# Mutating a minibinder against a dioxygenase small subunit

The target is the small subunit of 3-phenylpropionate/cinnamic acid dioxygenase from Burkholderiales.

Target sequence: MNQCITLDSRLRRFVYDENRLLDERRFDEWFELFAEEGVYWVPARAGQTDKEGEPSIALEGRLLLKLRVDRLKHERAHSLHPQVRSMHVVQRPRVEEPEGGLDAVSCNLVYFEYQGGSQLVLGAQVRYLLREAEGRLLIVEKRVQLLDCDAYLPAIQLFI

Starting binder sequence: GEKYEIVIVEVKIPLSEIPDPREALQDLFRKYKAEYGELLSNQVSYDPVTGIVTFLFVFAKKIN

Predicted starting complex, target first:
Amino acid sequence: MNQCITLDSRLRRFVYDENRLLDERRFDEWFELFAEEGVYWVPARAGQTDKEGEPSIALEGRLLLKLRVDRLKHERAHSLHPQVRSMHVVQRPRVEEPEGGLDAVSCNLVYFEYQGGSQLVLGAQVRYLLREAEGRLLIVEKRVQLLDCDAYLPAIQLFI
Amino acid sequence: GEKYEIVIVEVKIPLSEIPDPREALQDLFRKYKAEYGELLSNQVSYDPVTGIVTFLFVFAKKIN
């Protein structure tokens, strides 16, 4: 089996597909990409490595992710405010050395969020730690390191 | 082994009352970590309609 070539292609495609789900507001499908132990992590400080000893902008396991996904679905049904929309501009993903037995892939990202005539633009470095289960890639960790995380907490409403 | 209970802390503050949201996050974290122990999850969110920042923490508090 020529696993290296096939795995690299699958890892890169996963990054593009994951970001497309978010921009298409397919939040239920996006949520299912997370492993049972998976976390969405937006550190609050450059160089933060300790999830438990320091607070993050977001550190969400499946419980919090599901709650937020459900809230976003209900906001659309009951809101009189303009819908919040996003666009992820993903630079070519780079396959990295495995970490702790997990496949690793990263990319630079320009993230746009728009509502009611206002636009937020953020730069980030994103790293995925992934495991395979039943022919699918699952997120064990999606880490979103914001370029300006040290200066001011951004008013982000969707997922980066 | 050791037993834990889940403690959820939610703090809502108008952004206009927070001079430095990053410092507020750190201060709130330190306060509740000292009381409840191990952080499992946290989320900072902002509602631009109400102007309210929500700090949500989930801790695993050790039961003696």

All structures and binding effects here are computed predictions, not experimental measurements.

## Trial 1: Positions 21 and 33

The binder's helix takes two mutations, P to I at position 21 and K to E at position 33. P21 rests against target L153, while K33 only grazes target E52.

Relative to the starting design, the pair leaves the predicted association about the same, so neither is kept. I21 touches target A155 instead, and E33 has no stable partner. Exchanging one small hydrophobic contact for another may be an even trade.

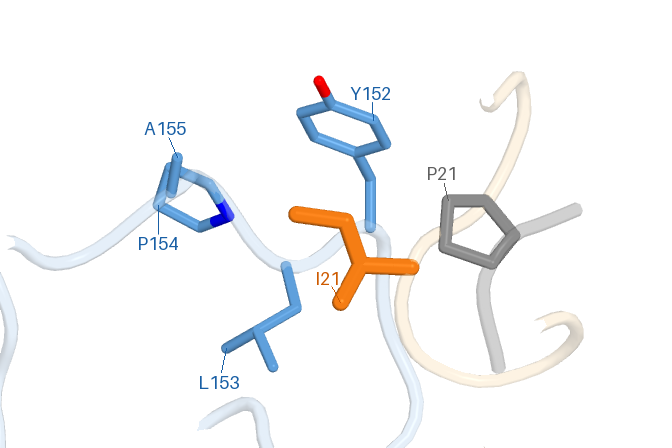
P to I at position 21, with the old side chain in gray, the new one in orange, and target Y152, L153, P154 and A155 in blue. Throughout, dashed lines are the polar contacts of just the one model drawn; the text counts only contacts that most of the models share.

## Trial 2: Positions 29 and 42

This trial combines F to Y at position 29 with N to R at position 42. F29, on the helix, lies against target G53, E54 and P55. N42, on the second strand, hydrogen-bonds to the backbone of target S56 and pairs its own backbone with target L59.

Predicted affinity stands far below that of the starting design. The variant cannot be placed reliably on the target. Arginine may be too long for the site, or the added hydroxyl may fit poorly, but the effects cannot be separated.

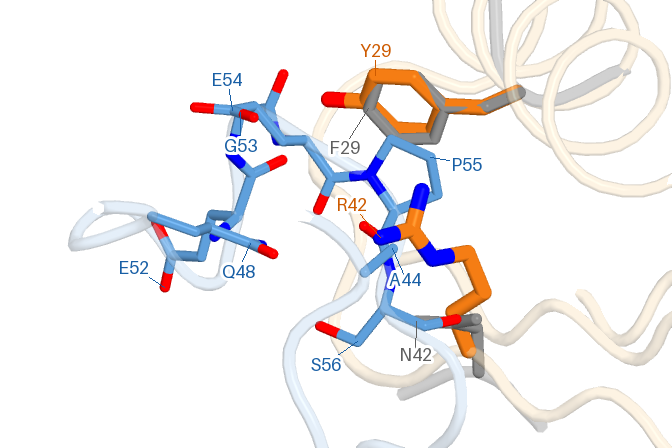
N to R at position 42 and F to Y at position 29, overlaid on the earlier pose near target E52 through S56.

## Trial 3: Position 42

Next comes N to I at position 42 alone, replacing the amide that bonds to the backbone of target S56.

Following this mutation, the binder is expected to bind far less tightly, and it is dropped. No convincing bound arrangement emerges. Isoleucine generally suits strands, so the likely problem is local: its branched, nonpolar side chain cannot supply that hydrogen bond.

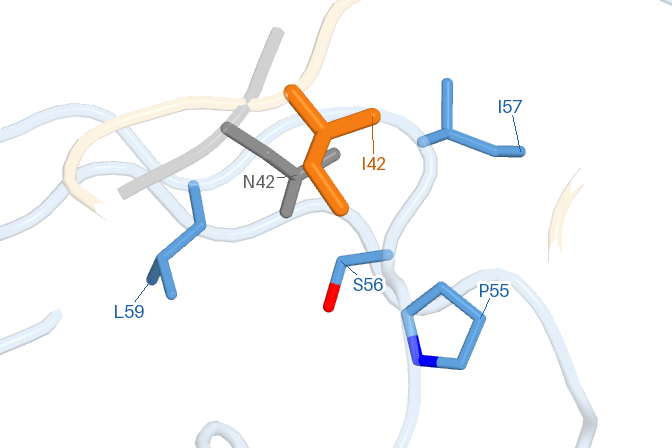
N to I at position 42, beside target P55, S56, I57 and L59.

## Trial 4: Positions 25 and 57

The mutations are L to A at position 25 and F to K at position 57. Binder L25 reaches from the helix to target P55, while binder F57, on the third strand, has no consistent target contact.

Compared with the start, still the best design so far, the pair greatly weakens the modelled association and leaves the binding geometry uncertain. Alanine removes hydrophobic surface, and lysine could destabilize the binder's own fold. Either or both may be responsible.

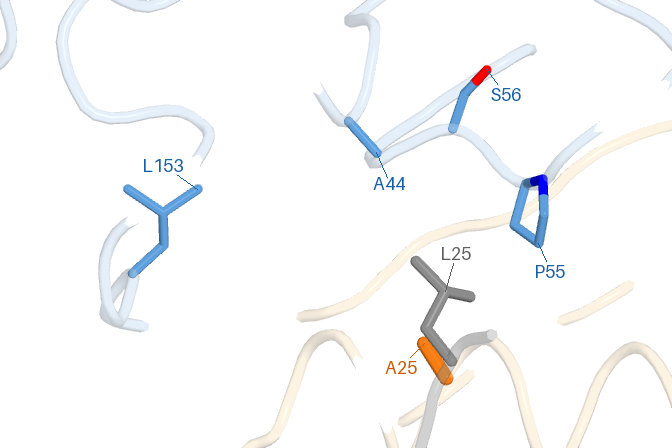
L to A at position 25, with target A44, P55, S56 and L153.

## Trial 5: Positions 29 and 41

Here F to V at position 29 accompanies S to R at position 41. F29 covers the target loop from G53 to P55. S41, on the second strand, bonds to the backbone of target L59 and touches target L64.

Computed affinity falls far below that of the best design so far, and there is no trustworthy complex to inspect. Valine may cover too little of the loop, while arginine may crowd a space that suits serine.

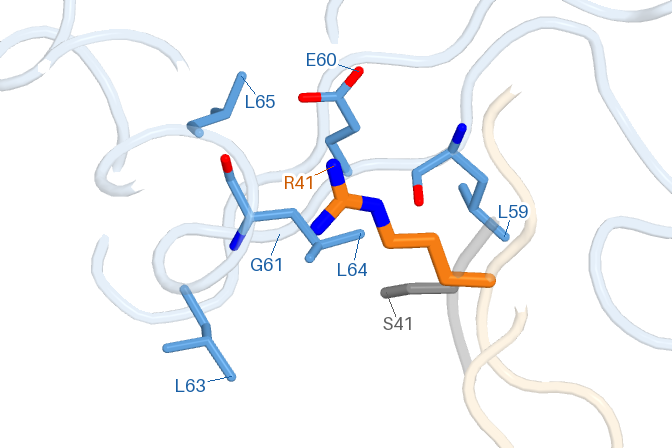
S to R at position 41, superimposed on the earlier pose near target L59, E60, G61 and L64.

## Trial 6: Positions 42 and 43

Neighboring strand residues swap amides, with N to Q at position 42 and Q to N at position 43. N42 bonds to target S56 and L59, and Q43 to target E60.

With these mutations, the binder is predicted to bind more tightly, and it becomes the best design so far. Q42 preserves the hydrogen bonds and adds packing against target P55 and L59. N43 still bonds to target E60, although binder R22 loses contact with target D150. The amides may simply fit better at these lengths, but neither can be credited alone.

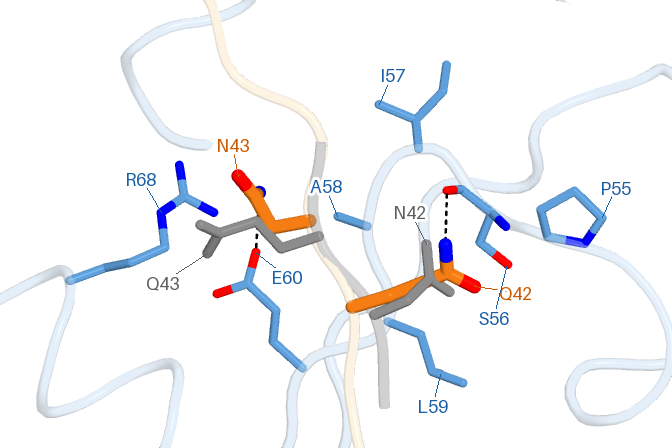
N to Q at position 42 and Q to N at position 43, alongside target P55 through E60 and R68.

## Trial 7: Position 26

The mutation is Q to R at position 26, a helix position where glutamine leans against target P55.

Relative to the best design so far, the predicted association is essentially unaltered, and Q26 stays. R26 only brushes target P55, while binder R22 regains contact with target D150. The new charge apparently finds no useful partner.

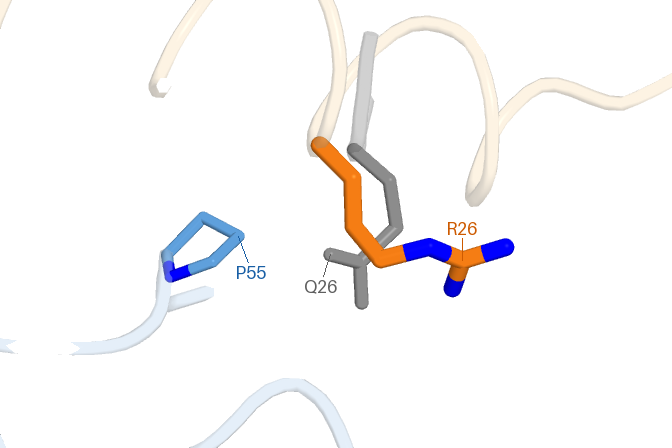
Q to R at position 26, next to target P55.

## Trial 8: Position 43

This trial makes N to L at position 43, where the binder's asparagine hydrogen-bonds to target E60.

Modelled affinity stands about level with that of the best design so far, which keeps N43. Leucine gives up the bond and contacts target A58 and R68. Binder P21 and R22 also pick up target Y152 and C149, respectively. The added packing plausibly offsets the lost polar interaction.

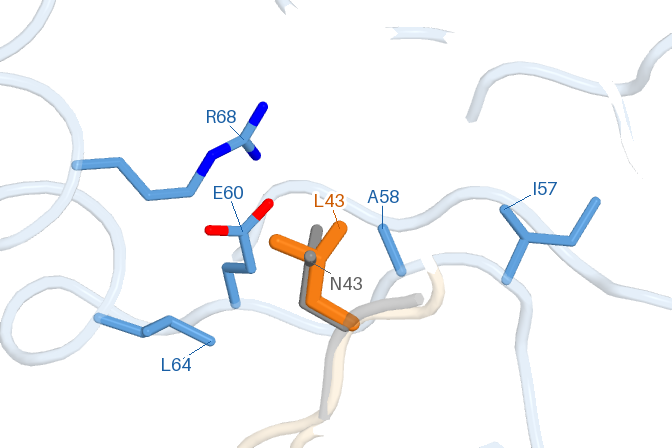
N to L at position 43, among target A58, E60, L64 and R68.

## Trial 9: Positions 29 and 49

F to K at position 29 is paired with V to H at position 49. F29 sits against target G53 through P55, and V49, in a binder loop, touches target H81.

Following these mutations, the binder is expected to hold the target far less tightly, and both are discarded. Its position on the target is unresolved. Every replacement of F29 so far accompanies a large loss, suggesting that the phenyl ring matters, though each comes with a second mutation.

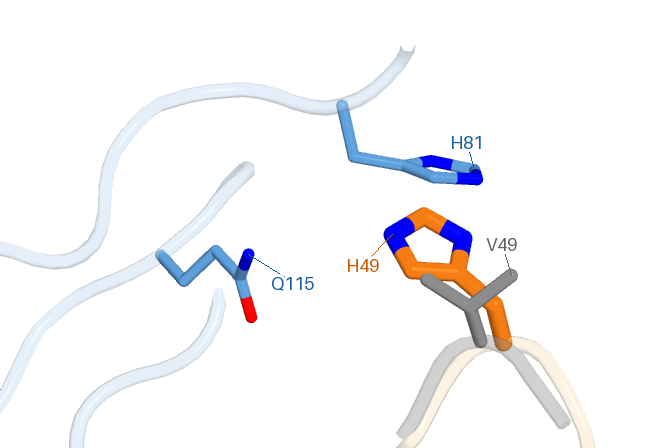
V to H at position 49, overlaid on the earlier pose beside target H81 and Q115.

## Trial 10: Position 26

The helix receives Q to Y at position 26, replacing the glutamine that contacts target P55.

Compared with the best design so far, this strengthens the predicted association, and Y26 is carried forward. Its partner is still target P55, so no new contact explains the gain. Aromatic rings often stack favorably against proline, which could explain why tyrosine helps where arginine makes little difference.

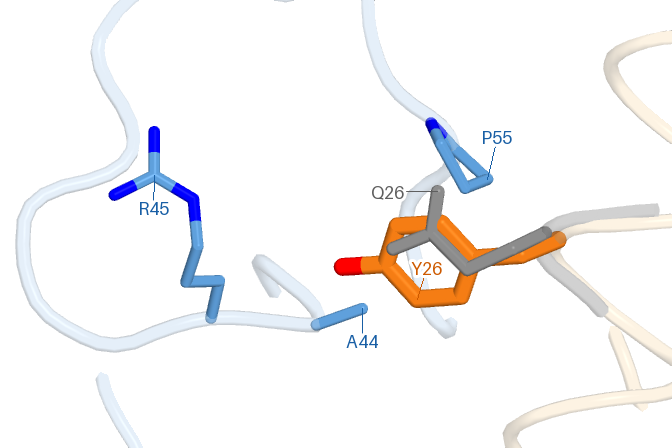
Q to Y at position 26, with target A44, R45 and P55.

## Trial 11: Positions 42 and 45

The second strand takes Q to N at position 42 and S to T at position 45. Q42 touches target P55 and bonds to target S56 and L59, while S45 has no regular partner.

Predicted affinity rises above that of the best design so far, and both mutations are kept. N42 retains the hydrogen bonds, T45 lightly touches target R68, and binder N43 gains contact with target A58. Threonine's preference for strands may steady this segment, though its effect is not isolated. Both amides appear workable at position 42.

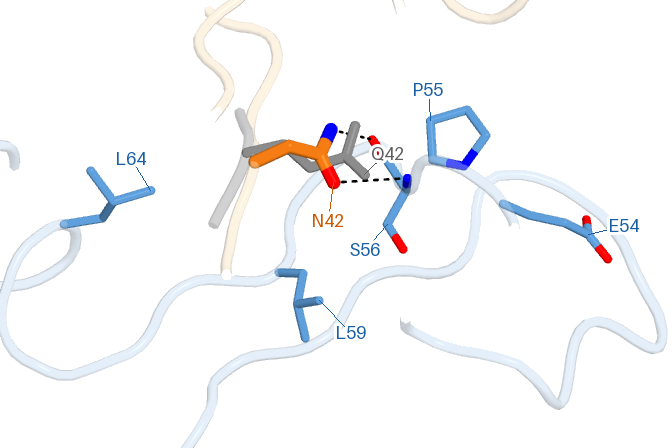
Q to N at position 42, near target P55, S56 and L59.

## Trial 12: Positions 25 and 41

The mutations are L to Y at position 25 and S to N at position 41. L25 now contacts target P55 and L153. S41 bonds to the backbone of target L59 and sits against target L64.

With this pair, the binder is predicted to bind much less tightly, so neither is retained. Y25 keeps its partners and adds a bond to the backbone of target S56. N41 bonds to the backbone of target G61 instead of L59. Binder V44 gains packing against target I57, while binder P21 loses target L153.

These contacts do not readily explain so large a drop. The bigger side chains may strain a closely fitted interface.

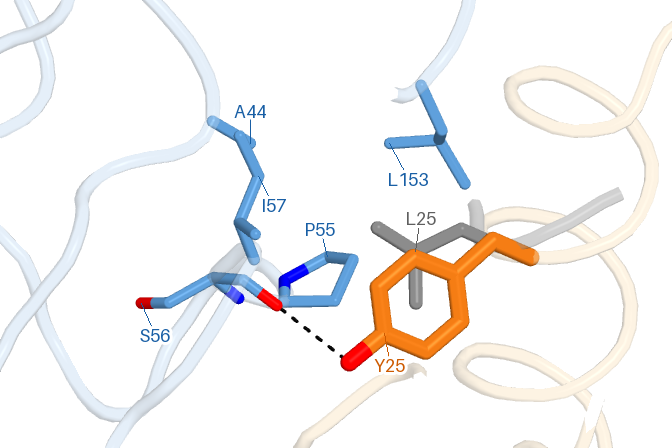
L to Y at position 25, surrounded by target P55, S56, I57 and L153.

## Trial 13: Position 22

This trial makes R to W at position 22, on the helix. In the best design so far, R22 hydrogen-bonds to the backbone of target A44 and touches target R45 and L153.

Relative to that design, the mutation weakens the computed association, and R22 stays. Tryptophan lies against target I57, D150 and L153 but forms no hydrogen bond. This site seems to prefer a flexible donor that can reach backbone carbonyls over hydrophobic bulk.

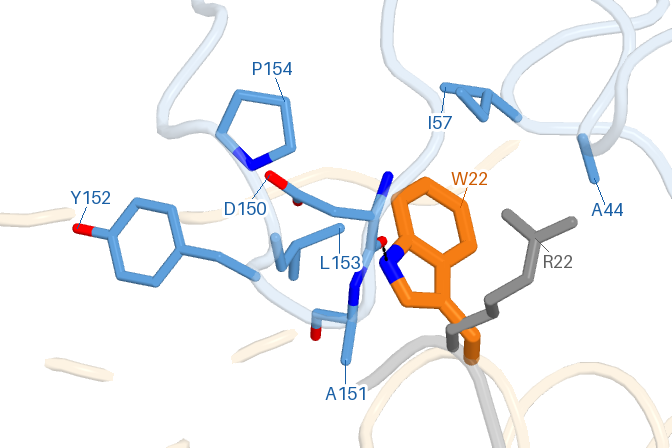
R to W at position 22, with target A44, I57, D150 and L153.

## Trial 14: Position 48

The mutation is P to Q at position 48, in the loop after the binder's second strand. The proline rests against target Q157.

Expected affinity stands above that of the best design so far, and Q48 is adopted. Its side chain contacts target Q115 and bonds to that residue's backbone, while its own backbone bonds to target Q157. Binder Y46 gains a backbone pairing with target I156, and binder N42 now touches target P55. Replacing proline frees a backbone NH and relaxes the loop's geometry, which probably helps these bonds form.

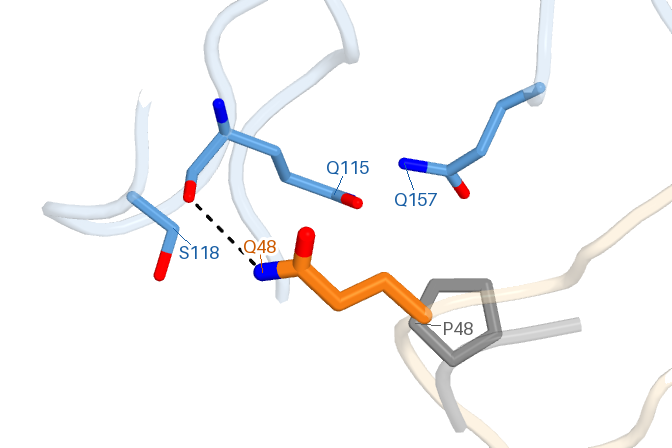
P to Q at position 48, beside target Q115, S118 and Q157.

## Trial 15: Positions 22 and 46

R to V at position 22 comes with Y to F at position 46. R22 now bonds to the backbones of target A44, C149 and A151. Y46, on the second strand, touches target A155 and Q157 and pairs with the backbone of target I156.

Following these mutations, the binder is predicted to bind less tightly, and both are set aside. V22 merely touches target Y152 and L153, and F46 keeps only target A155. A new bond from binder Y26 to target E54 apparently does not compensate. The result fits a need for arginine's hydrogen bonding, although the losses at position 46 may contribute.

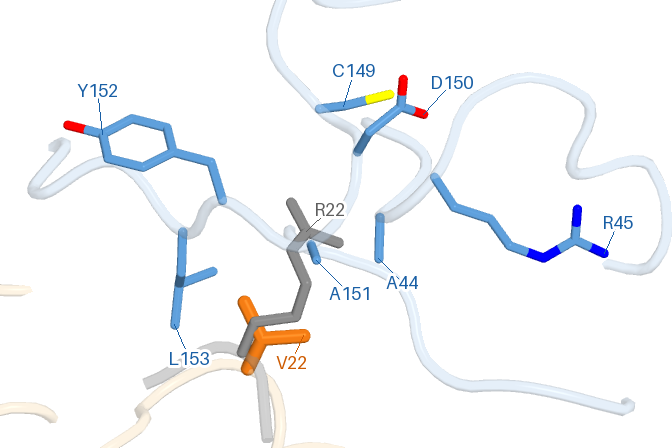
R to V at position 22, near target A44, R45 and C149 through L153.

## Trial 16: Positions 48 and 49

The binder loop takes Q to P at position 48 and V to E at position 49. Q48 bonds to target Q115 and Q157, and V49 contacts target H81.

Against the best design so far, the pair weakens the modelled association and is not kept. E49 bonds to target S79, H81 and the backbone of L80, but P48 only rests against target Q157. Binder S41 and Y46 lose their bonds to target L59 and I156, and binder T45 loses target R68. Restoring proline probably undoes the gain from trial 14, leaving the effect of E49 alone unknown.

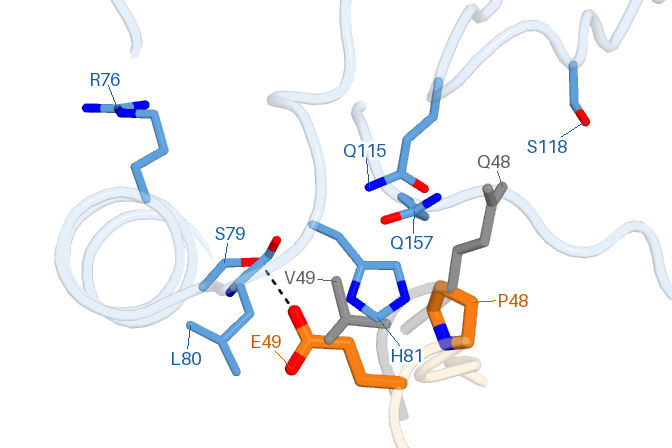
V to E at position 49 and Q to P at position 48, with target S79, L80, H81, Q115 and Q157.

## What this target wants from a binder

The best design overall comes from trial 14 and is predicted to bind far better than the start. It carries Q to Y at position 26, Q to N at position 43, S to T at position 45 and P to Q at position 48.

Final binder sequence: GEKYEIVIVEVKIPLSEIPDPREALYDLFRKYKAEYGELLSNNVTYDQVTGIVTFLFVFAKKIN

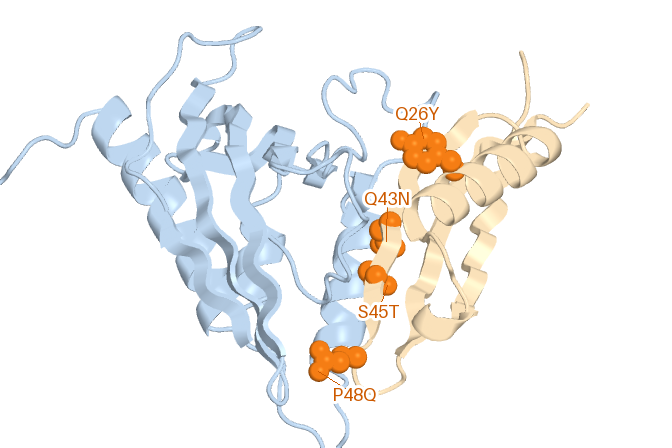
The whole final complex, with the target in pale blue, the binder in pale orange and side chains that differ from the start as orange spheres.

The predictions favor a binder strand that pairs with the target's backbone, joining binder positions 42, 44 and 46 to target L59, I57 and I156. Along it, they favor an amide at 42 and accept either asparagine or leucine at 43. Serine at 41, threonine at 45 and tyrosine at 46 also look suitable, though that evidence comes from paired mutations. In the following loop, glutamine at 48 is preferred to proline.

On the binder's helix, the favored arrangement surrounds target P55 with leucine at 25, tyrosine at 26 and phenylalanine at 29, while arginine at 22 donates hydrogen bonds to the target's backbone.

The clearest things to avoid are hydrophobic replacements at binder positions 22 and 42. Replacing F29 or F57, resizing L25 and enlarging S41 also look risky, with the caveat that none is tested alone. Extra hydrogen bonds do not ensure better predicted binding, especially when existing contacts are lost alongside them.